# Stepwise changes to an antibody Fv against 4-oxalocrotonate tautomerase

Target, a bacterial 4-oxalocrotonate tautomerase: MIVYKCLVNGRIAEPARERVREGLQRINAARFGVPPESLSVEFTEVAPGLWFTAGEPSQASMVLGSVPAGTDQPSRIALMDEVARMFSEITGAPYHDVMVVAADRSGA

Starting Fv: VH: QVQLQQSGAEVKKPGESLKISCEASGYTFTHYWIGWVRQMPGKGLEWMGIIDPYRSNIRYSPPFQGQVTITADRSITTAYLEWSSLKASDTAMYYCARSSQYNLPWELDPWGQGTLVTVSS VL: DIQMTQSPDSLAVSLGERATINCESSQTLSINFFDIYFLAWYQQKPGQPPKLLISWASNRASGVPDRFSGSGSGTSFTLTISSLQAEDVAVYYCQQTLFGVFTFGQGTRLEIK

Predicted starting complex, target first:
């Protein structure tokens, strides 16, 4: 089971959570052949001002995800960009306030 | 290939101004942050600040706030570090470095080759 | 302010043997609901710029040999070189990357014994 973890700056209602989950499933299926049912998403809401980027209270949300081990840098960047845009469109967070981490997935 | 090409070594006197450059290539300039790191002779790494070239947002490490100016020019994919009045204590190697991940200002990869700045009277 | 302290300050290790470098932070380098630690390791060979080795405490950067590994959690982290090579002579830096203000450790010099 692949788990994406979303730290949301503010709130995210259930309809938007479902759309994000479906978007992550679609993106990973298209790019890496991941079966949608093998990917789940956990959400955590963080009140504004409870975490920082670059020494200031952060306006950012984070999406902590993964790619297949050994994924080249262009493919990793392409996934991260598509995830950030999808998350931005669904949540209304500005694109540059969506930080995506795409670590190499362990185990094969 | 991603490259950060820095301007050449500088020999300056106290009180002179200086602007050194970091020209980026091989990637979309506005998708990554650019940081500046100082390494004084025989010393470790000190983070000076970082710029988001998309928004022109700049964040300085407190010791460097008001001591240097970080800018970027998107039209020539170049970041800059500038002193209005150099001090002898500014003698150091200066690196620019790109954030390693898309739109994440945390880890730095790759780094430029460095610009040695020597300030002496 | 997060303080990053490396140990030892210098280390001499024979070729082919294991080298271990420790990094301690004054604060936990994770967000409570994530299992990711915001700690990076850099290598700086003589006369060269630093190079990223390890992200998130344990994830090797692209092109880094598998003899380099990172481990640790909370406030205590370790960089291990499983079989030292001559090209591994360098200064190694840890860096905390949480909360948007970079803090480097003071560095650990690794030499061939």
């Amino acid at each position: 089971m692949i788990v994406y973890k979303c730290l949301v700056n503010g709130r995210i209602a259930e309809p938007a959570r479902e759309r994000v989950r479906e978007g992550l499933q679609r993106i990973n299926a298209a790019r890496f052949g991941v079966p949608p049912e093998s990917l789940s998403v956990e959400f955590t809401e963080v009140a504004p001002g409870l975490w920082f980027t670059a020494g200031e209270p952060s306006q950012a949300s984070m999406v902590l995800g993964s790619v297949p081990a050994g994924t080249d840098q262009p493919s990793r960047i392409a996934l991260m960009d598509e995830v950030a845009r999808m998350f931005s469109e669904i949540t209304g967070a500005p694109y540059h306030d969506v930080m995506v981490v795409a670590a190499d997935r362990s185990g094969a | 290939q991603v490259q950060l090409q820095q301007s050449g070594a500088e020999v300056k006197k106290p009180g002179e101004s200086l602007k050194i450059s970091c020209e980026a290539s091989g990637y979309t300039f506005t998708h990554y942050w650019i940081g500046w790191v100082r390494q004084m002779p025989g010393k470790g790494l000190e983070w000076m600040g970082i710029i988001d070239p998309y928004r022109s947002n700049i964040r300085y490490s407190p010791p460097f706030q008001g001591q240097v100016t970080i800018t970027a020019d998107r039209s020539i994919t170049t970041a800059y570090l500038e002193w209005s009045s150099l001090k002898a204590s500014d003698t150091a190697m200066y690196y620019c470095a790109r954030s390693s991940q898309y739109n994440l200002p945390w880890e730095l990869d790759p780094w430029g080759q460095g610009t040695l700045v020597t300030v002496s009277s | 302010d997060i303080q990053m302290t490396q140990s030892p300050d210098s280390l001499a290790v024979s070729l082919g043997e294991r080298a271990t470098i420790n990094c301690e932070s004054s604060q936990t380098l994770s967000i409570n609901f994530f299992d990711i630690y915001f700690l990076a390791w850099y290598q700086q060979k003589p006369g060269q710029p630093p190079k990223l080795l390890i992200s998130w405490a344990s994830n090797r950067a692209s092109g880094v040999p598998d003899r380099f590994s990172g481990s640790g959690s909370g406030t205590s982290f370790t960089l291990t070189i499983s079989s030292l090579q001559a090209e591994d002579v360098a200064v190694y830096y840890c860096q905390q990357t949480l909360f948007g203000v970079f803090t480097f450790g003071q560095g650990t010099r690794l030499e061939i014994k």

Binder residues carry the prefix H: (heavy chain) or L: (light chain), while target residues have none. Numbering is sequential along each chain, not by an antibody scheme.

The site centres on hydrophobic strand residues, including L7, M62, L64, M99 and V101, which CDR-H3, CDR-L1 and CDR-L2 cover. CDR-H3 also meets the helix bearing Q73, I77, M80 and D81, while CDR-H2 and CDR-L3 reach the flanking loops. All structures and binding outcomes here come from computation, not experiment.

## Step 1: H:T30I/H:Y54S

In the starting design, H:Y54 rests against target H96, which H:T30 only grazes. The variant is a poorer predicted binder and is dropped. It yields no reliable pose, but losing the aromatic ring beside H96 is a plausible cost.

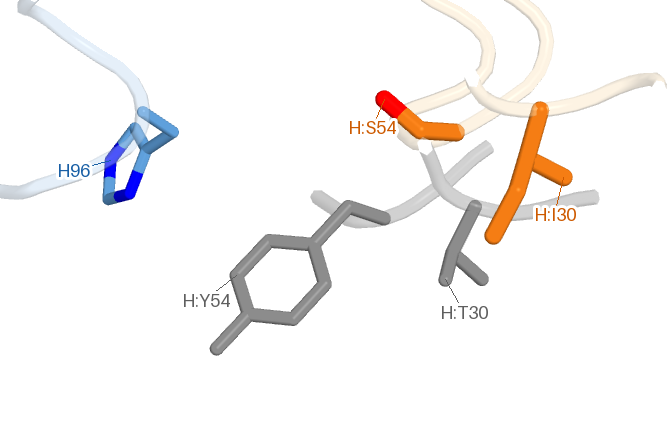
H:T30I and H:Y54S near target H96, with old side chains gray, new ones orange and target residues blue. Throughout, dashed lines are the polar contacts of just the one model drawn; the text follows the consensus of the predictions, so the two can differ.

## Step 2: H:S100E/L:F38V

H:S100 hydrogen-bonds to Q73 through its backbone, and L:F38 lightly contacts M62. Changing both gives a poorer predicted binder than the start. Its placement is uncertain; glutamate may crowd the helix, or valine may cover the strands less well.

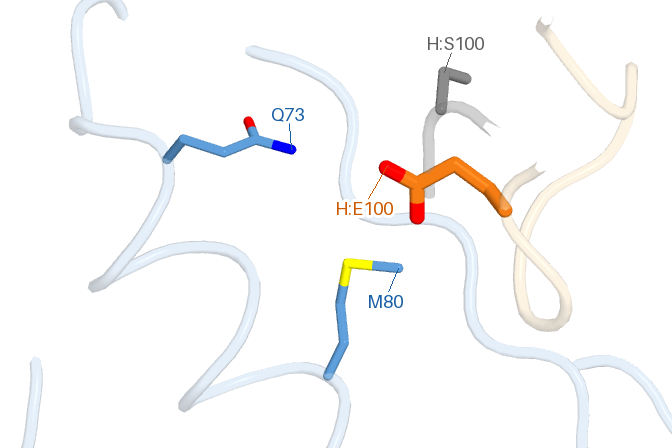
H:S100E overlaid on the earlier pose, with target Q73 and M80.

## Step 3: H:Y54R/L:F34L

H:Y54 contacts H96, while L:F34 lies across K5, L7 and L64. The result is a poorer predicted binder, and the start remains the running best. No dependable pose emerges. Both changes remove a flat packing surface, so either could be responsible.

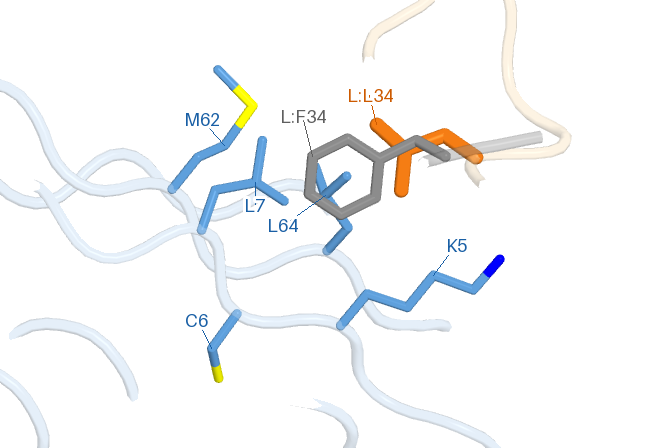
L:F34L among target K5, L7, M62 and L64.

## Step 4: L:F34Y/L:D35L

These CDR-L1 changes affect the ring over K5, L7 and L64 and its neighbour L:D35, which has no stable target contact. This variant is also a poorer predicted binder. It cannot be placed with confidence, though a tyrosine hydroxyl might be costly to bury among leucines.

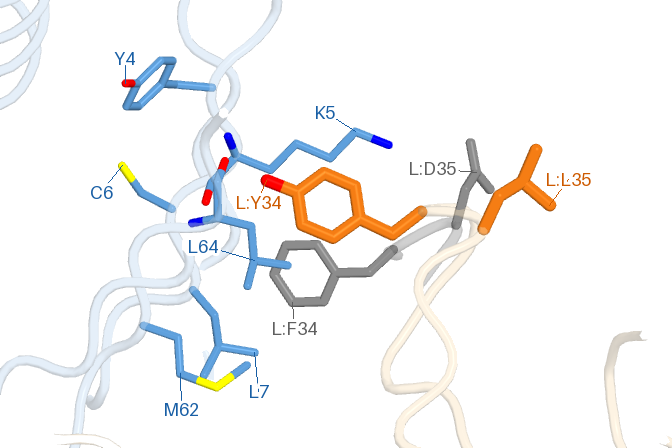
L:F34Y and L:D35L overlaid on the earlier pose, near target K5, L7, M62 and L64.

## Step 5: L:N59D/L:G100A

L:N59 brushes D104, and L:G100 forms backbone-to-backbone hydrogen bonds with A54 and G55. The pair makes a poorer predicted binder, so the start is retained. Without a trustworthy pose, the reasons are conjecture: aspartate may repel D104, and alanine may disfavour the backbone shape that glycine allows.

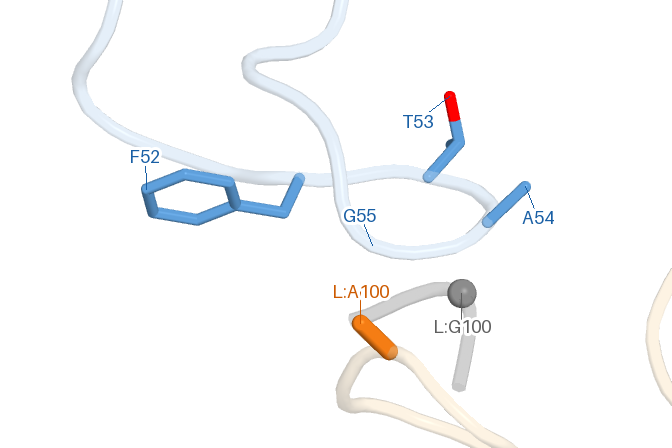
L:G100A overlaid on the earlier pose, beside target F52 to G55.

## Step 6: H:N103R/L:S62D

H:N103, in CDR-H3, hydrogen-bonds to the V98 backbone, whereas L:S62 makes no lasting contact. The variant is a better predicted binder and becomes the running best.

H:R103 lies against Y95 and bonds to its backbone, while L:D62 remains unengaged. The pose shifts: H:W106 gains V101 and L:F33 gains E42 and F43, but H:Y32, H:S100 and H:Q101 lose helix contacts. Arginine, long enough to pack and donate hydrogen bonds at once, is the likelier contributor, although neither change is tested alone.

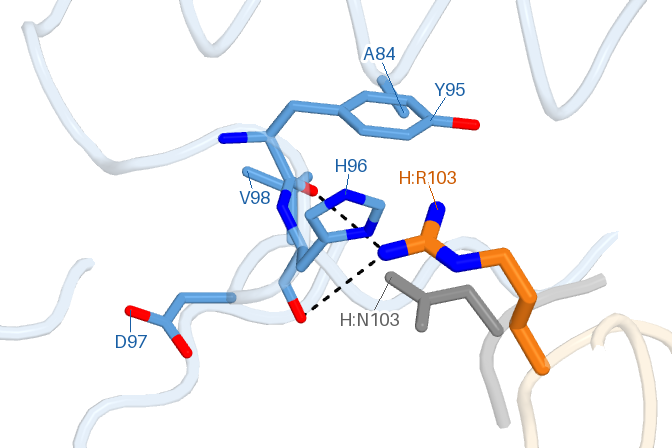
H:N103R with target A84 and Y95 to V98.

## Step 7: H:Q101S

In the running best, H:Q101 has no consistent target partner. Shortening it produces a poorer predicted binder, so glutamine stays. Serine is likewise unengaged; farther away, L:F33 loses E42 and F43, and L:I31 replaces L:F34 against M62. Local contacts do not explain the result, which may reflect an altered CDR-H3 shape.

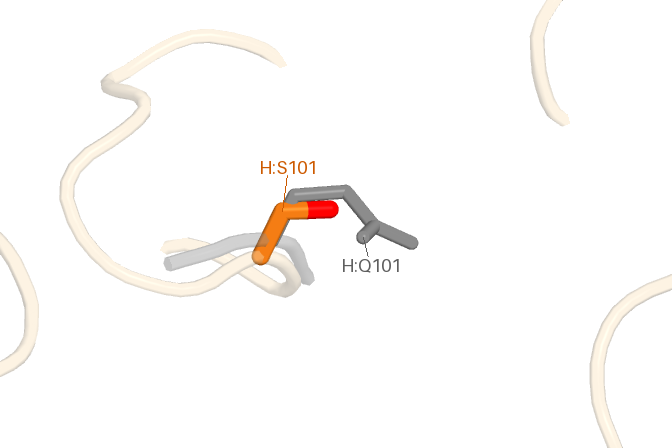
H:Q101S, with no target residue near enough to draw.

## Step 8: H:Y54L/H:R59I

Within CDR-H2, H:Y54 now only skims H96, and H:R59 lies along A54, G55 and E56. A poorer predicted binder results and is set aside. H:L54 still skims H96, while H:I59 contacts F52 instead. The pose moves, and H:R103 loses Y95. Arginine's reach and charge probably suit the loop bearing acidic E56 better than isoleucine does.

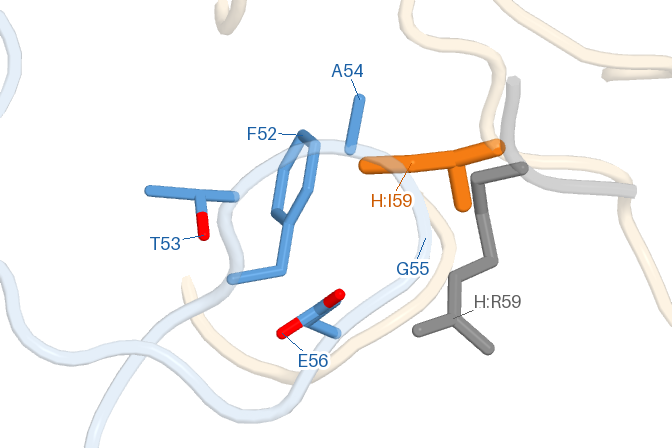
H:R59I beside target F52 to E56.

## Step 9: H:R103L/L:D35V

H:R103 holds Y95 through packing and a hydrogen bond, and L:D35 now forms a salt bridge with K5. Replacing both gives a far poorer predicted binder, which is discarded. No reliable pose is found. Neither new side chain can form hydrogen bonds or ion pairs, which likely matters, but their effects cannot be separated.

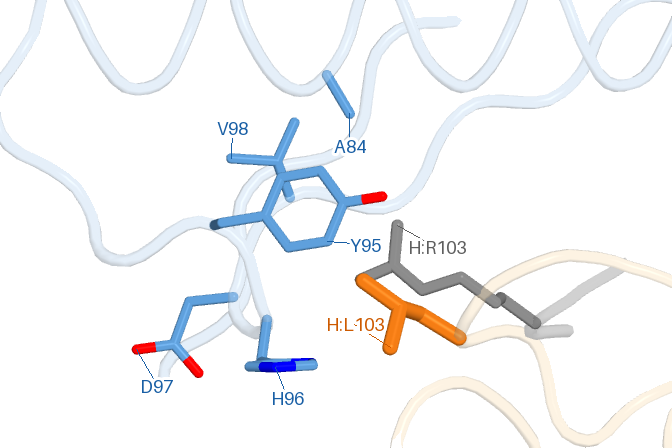
H:R103L with target A84 and Y95 to V98.

## Step 10: H:I58T

H:I58 sits in CDR-H2 without a steady target contact. The variant is a comparable predicted binder, and the running best is unchanged. Threonine also stays clear of the target, consistent with a tolerant position, although H:R103 picks up a bond to the V98 backbone.

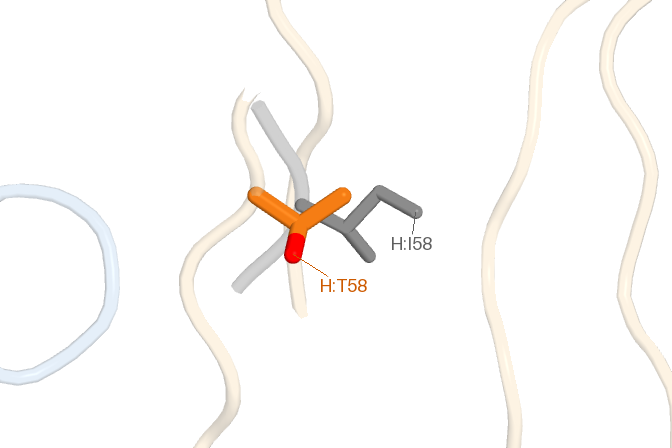
H:I58T, with no target residue within drawing range.

## Step 11: H:L104W/L:D35S

H:L104 sits on M99 and V101, and L:D35 pairs with K5. This combination is a poorer predicted binder and is not kept. H:W104 retains only M99, and the salt bridge disappears. The pose shifts, adding some contacts but parting H:W106 from V101 and L:I31 from L7. Tryptophan may be too bulky against the strands, and the lost charge may add to the cost.

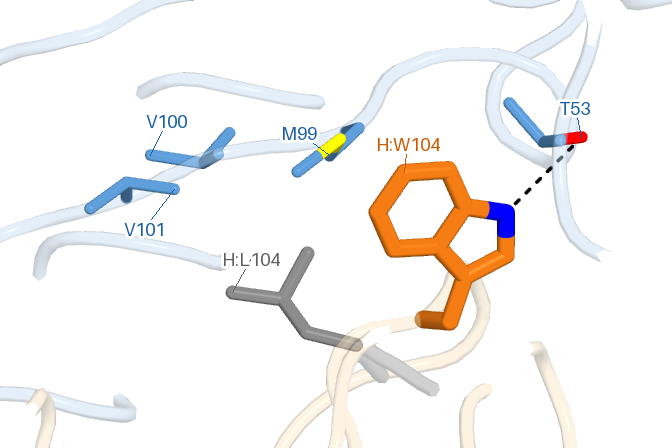
H:L104W with target T53, M99, V100 and V101.

## Step 12: H:Y102P/H:W106F

H:Y102 leans on I77 and M80 and hydrogen-bonds to D81, while H:W106 covers M62, M99 and V101. The variant is a far better predicted binder, and both changes are carried forward.

The new residues themselves touch less: H:P102 keeps I77, and H:F106 only grazes M62 and V101. In the shifted pose, however, H:Q101 bonds to Q73, H:R103 bonds to the V98 backbone and H:L104 reaches M80, though H:R55 and L:F33 lose contacts. Smaller side chains, perhaps aided by proline's rigidity, may let the whole loop settle more closely.

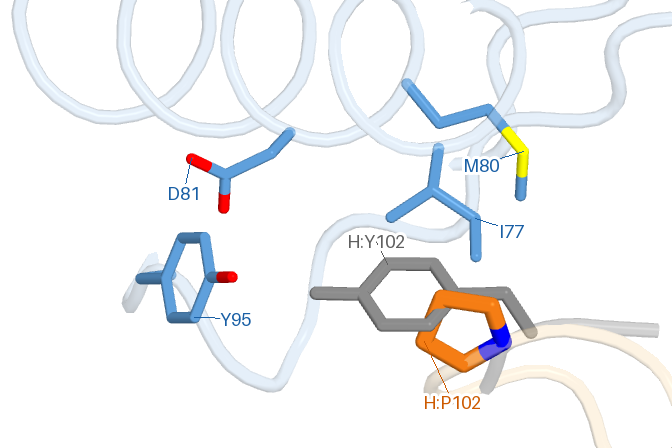
H:Y102P with target I77, M80, D81 and Y95.

## Step 13: L:N59T

L:N59, in CDR-L2, now rests against D104. This single change yields a better predicted binder and the new running best. Threonine keeps that contact and adds a hydrogen bond to the D104 backbone. Elsewhere, L:W56 gains A102, L:F38 gains V101 and H:F106 gains M62. A short, uncharged polar residue apparently anchors this edge without the repulsion that aspartate might bring.

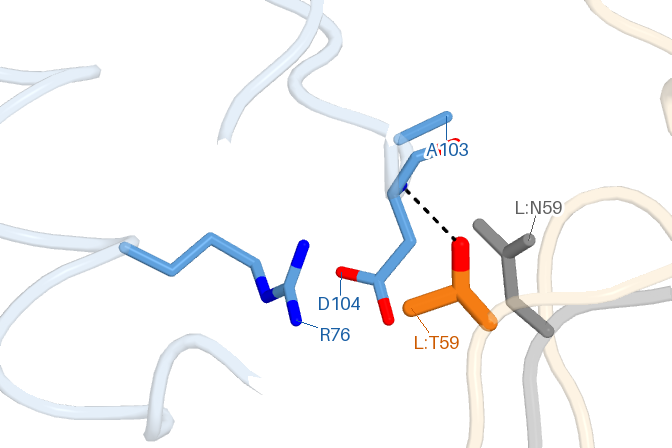
L:N59T with target R76, A103 and D104.

## Step 14: H:L104G/L:N32L

H:L104 contacts M80, M99, V100 and V101, and L:N32 touches K5. Together the changes make a better predicted binder, and both are kept.

H:G104 scarcely reaches M99, but L:L32 settles on L7 and T44 as L:I31 leaves L7. H:R103 gains A84 and a bond to the M80 backbone, and H:F106 trades M62 for M99. Glycine may give arginine room to approach the helix, while leucine suits the nonpolar surface at L7. Either could drive the gain.

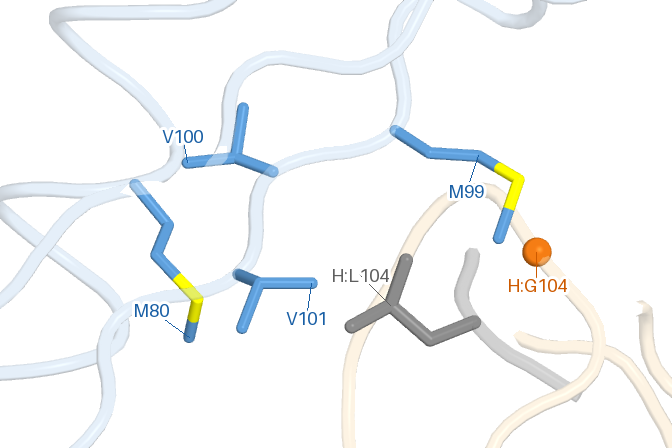
H:L104G with target M80, M99, V100 and V101.

## The resulting design

The overall best combines H:Y102P/H:N103R/H:L104G/H:W106F with L:N32L/L:N59T/L:S62D: VH: QVQLQQSGAEVKKPGESLKISCEASGYTFTHYWIGWVRQMPGKGLEWMGIIDPYRSNIRYSPPFQGQVTITADRSITTAYLEWSSLKASDTAMYYCARSSQPRGPFELDPWGQGTLVTVSS VL: DIQMTQSPDSLAVSLGERATINCESSQTLSILFFDIYFLAWYQQKPGQPPKLLISWASTRADGVPDRFSGSGSGTSFTLTISSLQAEDVAVYYCQQTLFGVFTFGQGTRLEIK

It is a far better predicted binder than the start, with a confidently modelled interface. Here H:R103 also forms a salt bridge with D81, and the initially idle L:D62 contacts D72 and Q73.

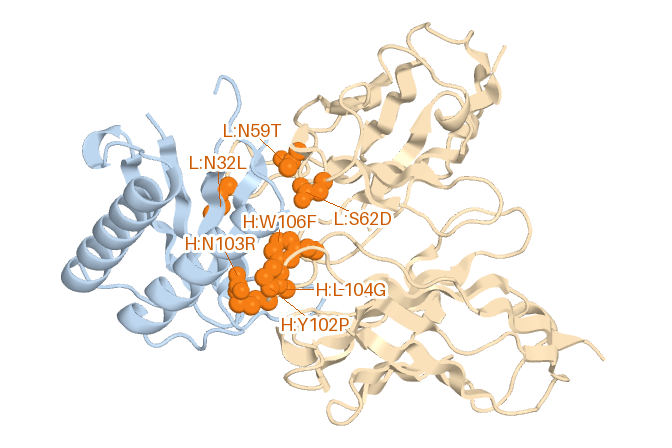
The final complex, with the target pale blue, the binder pale orange and side chains that differ from the start as orange spheres.

## What the target asks of a binder

The predictions favour a compact CDR-H3 built around H:R103, whose long, charged side chain links the helix to Y95, H96 and V98. They favour glutamine at H:101, facing Q73, and reduced bulk at H:102, H:104 and H:106, although the evidence on bulk comes from paired changes.

Over the strands, the favoured design places hydrophobic side chains: H:F106, L:L32, L:F34, L:I36, L:F38 and L:W56. At the rim, it uses H:R59 and L:T59 to hydrogen-bond to the target backbone, and keeps an aromatic H:Y54 beside H96.

The predictions argue against serine at H:101. With less certainty, since each was tested with another change, they also discourage a hydrophobic H:103, a bulky H:104, acidic residues at H:100 or L:59, and replacing H:Y54, H:R59, L:F34, L:D35, L:F38 or L:G100.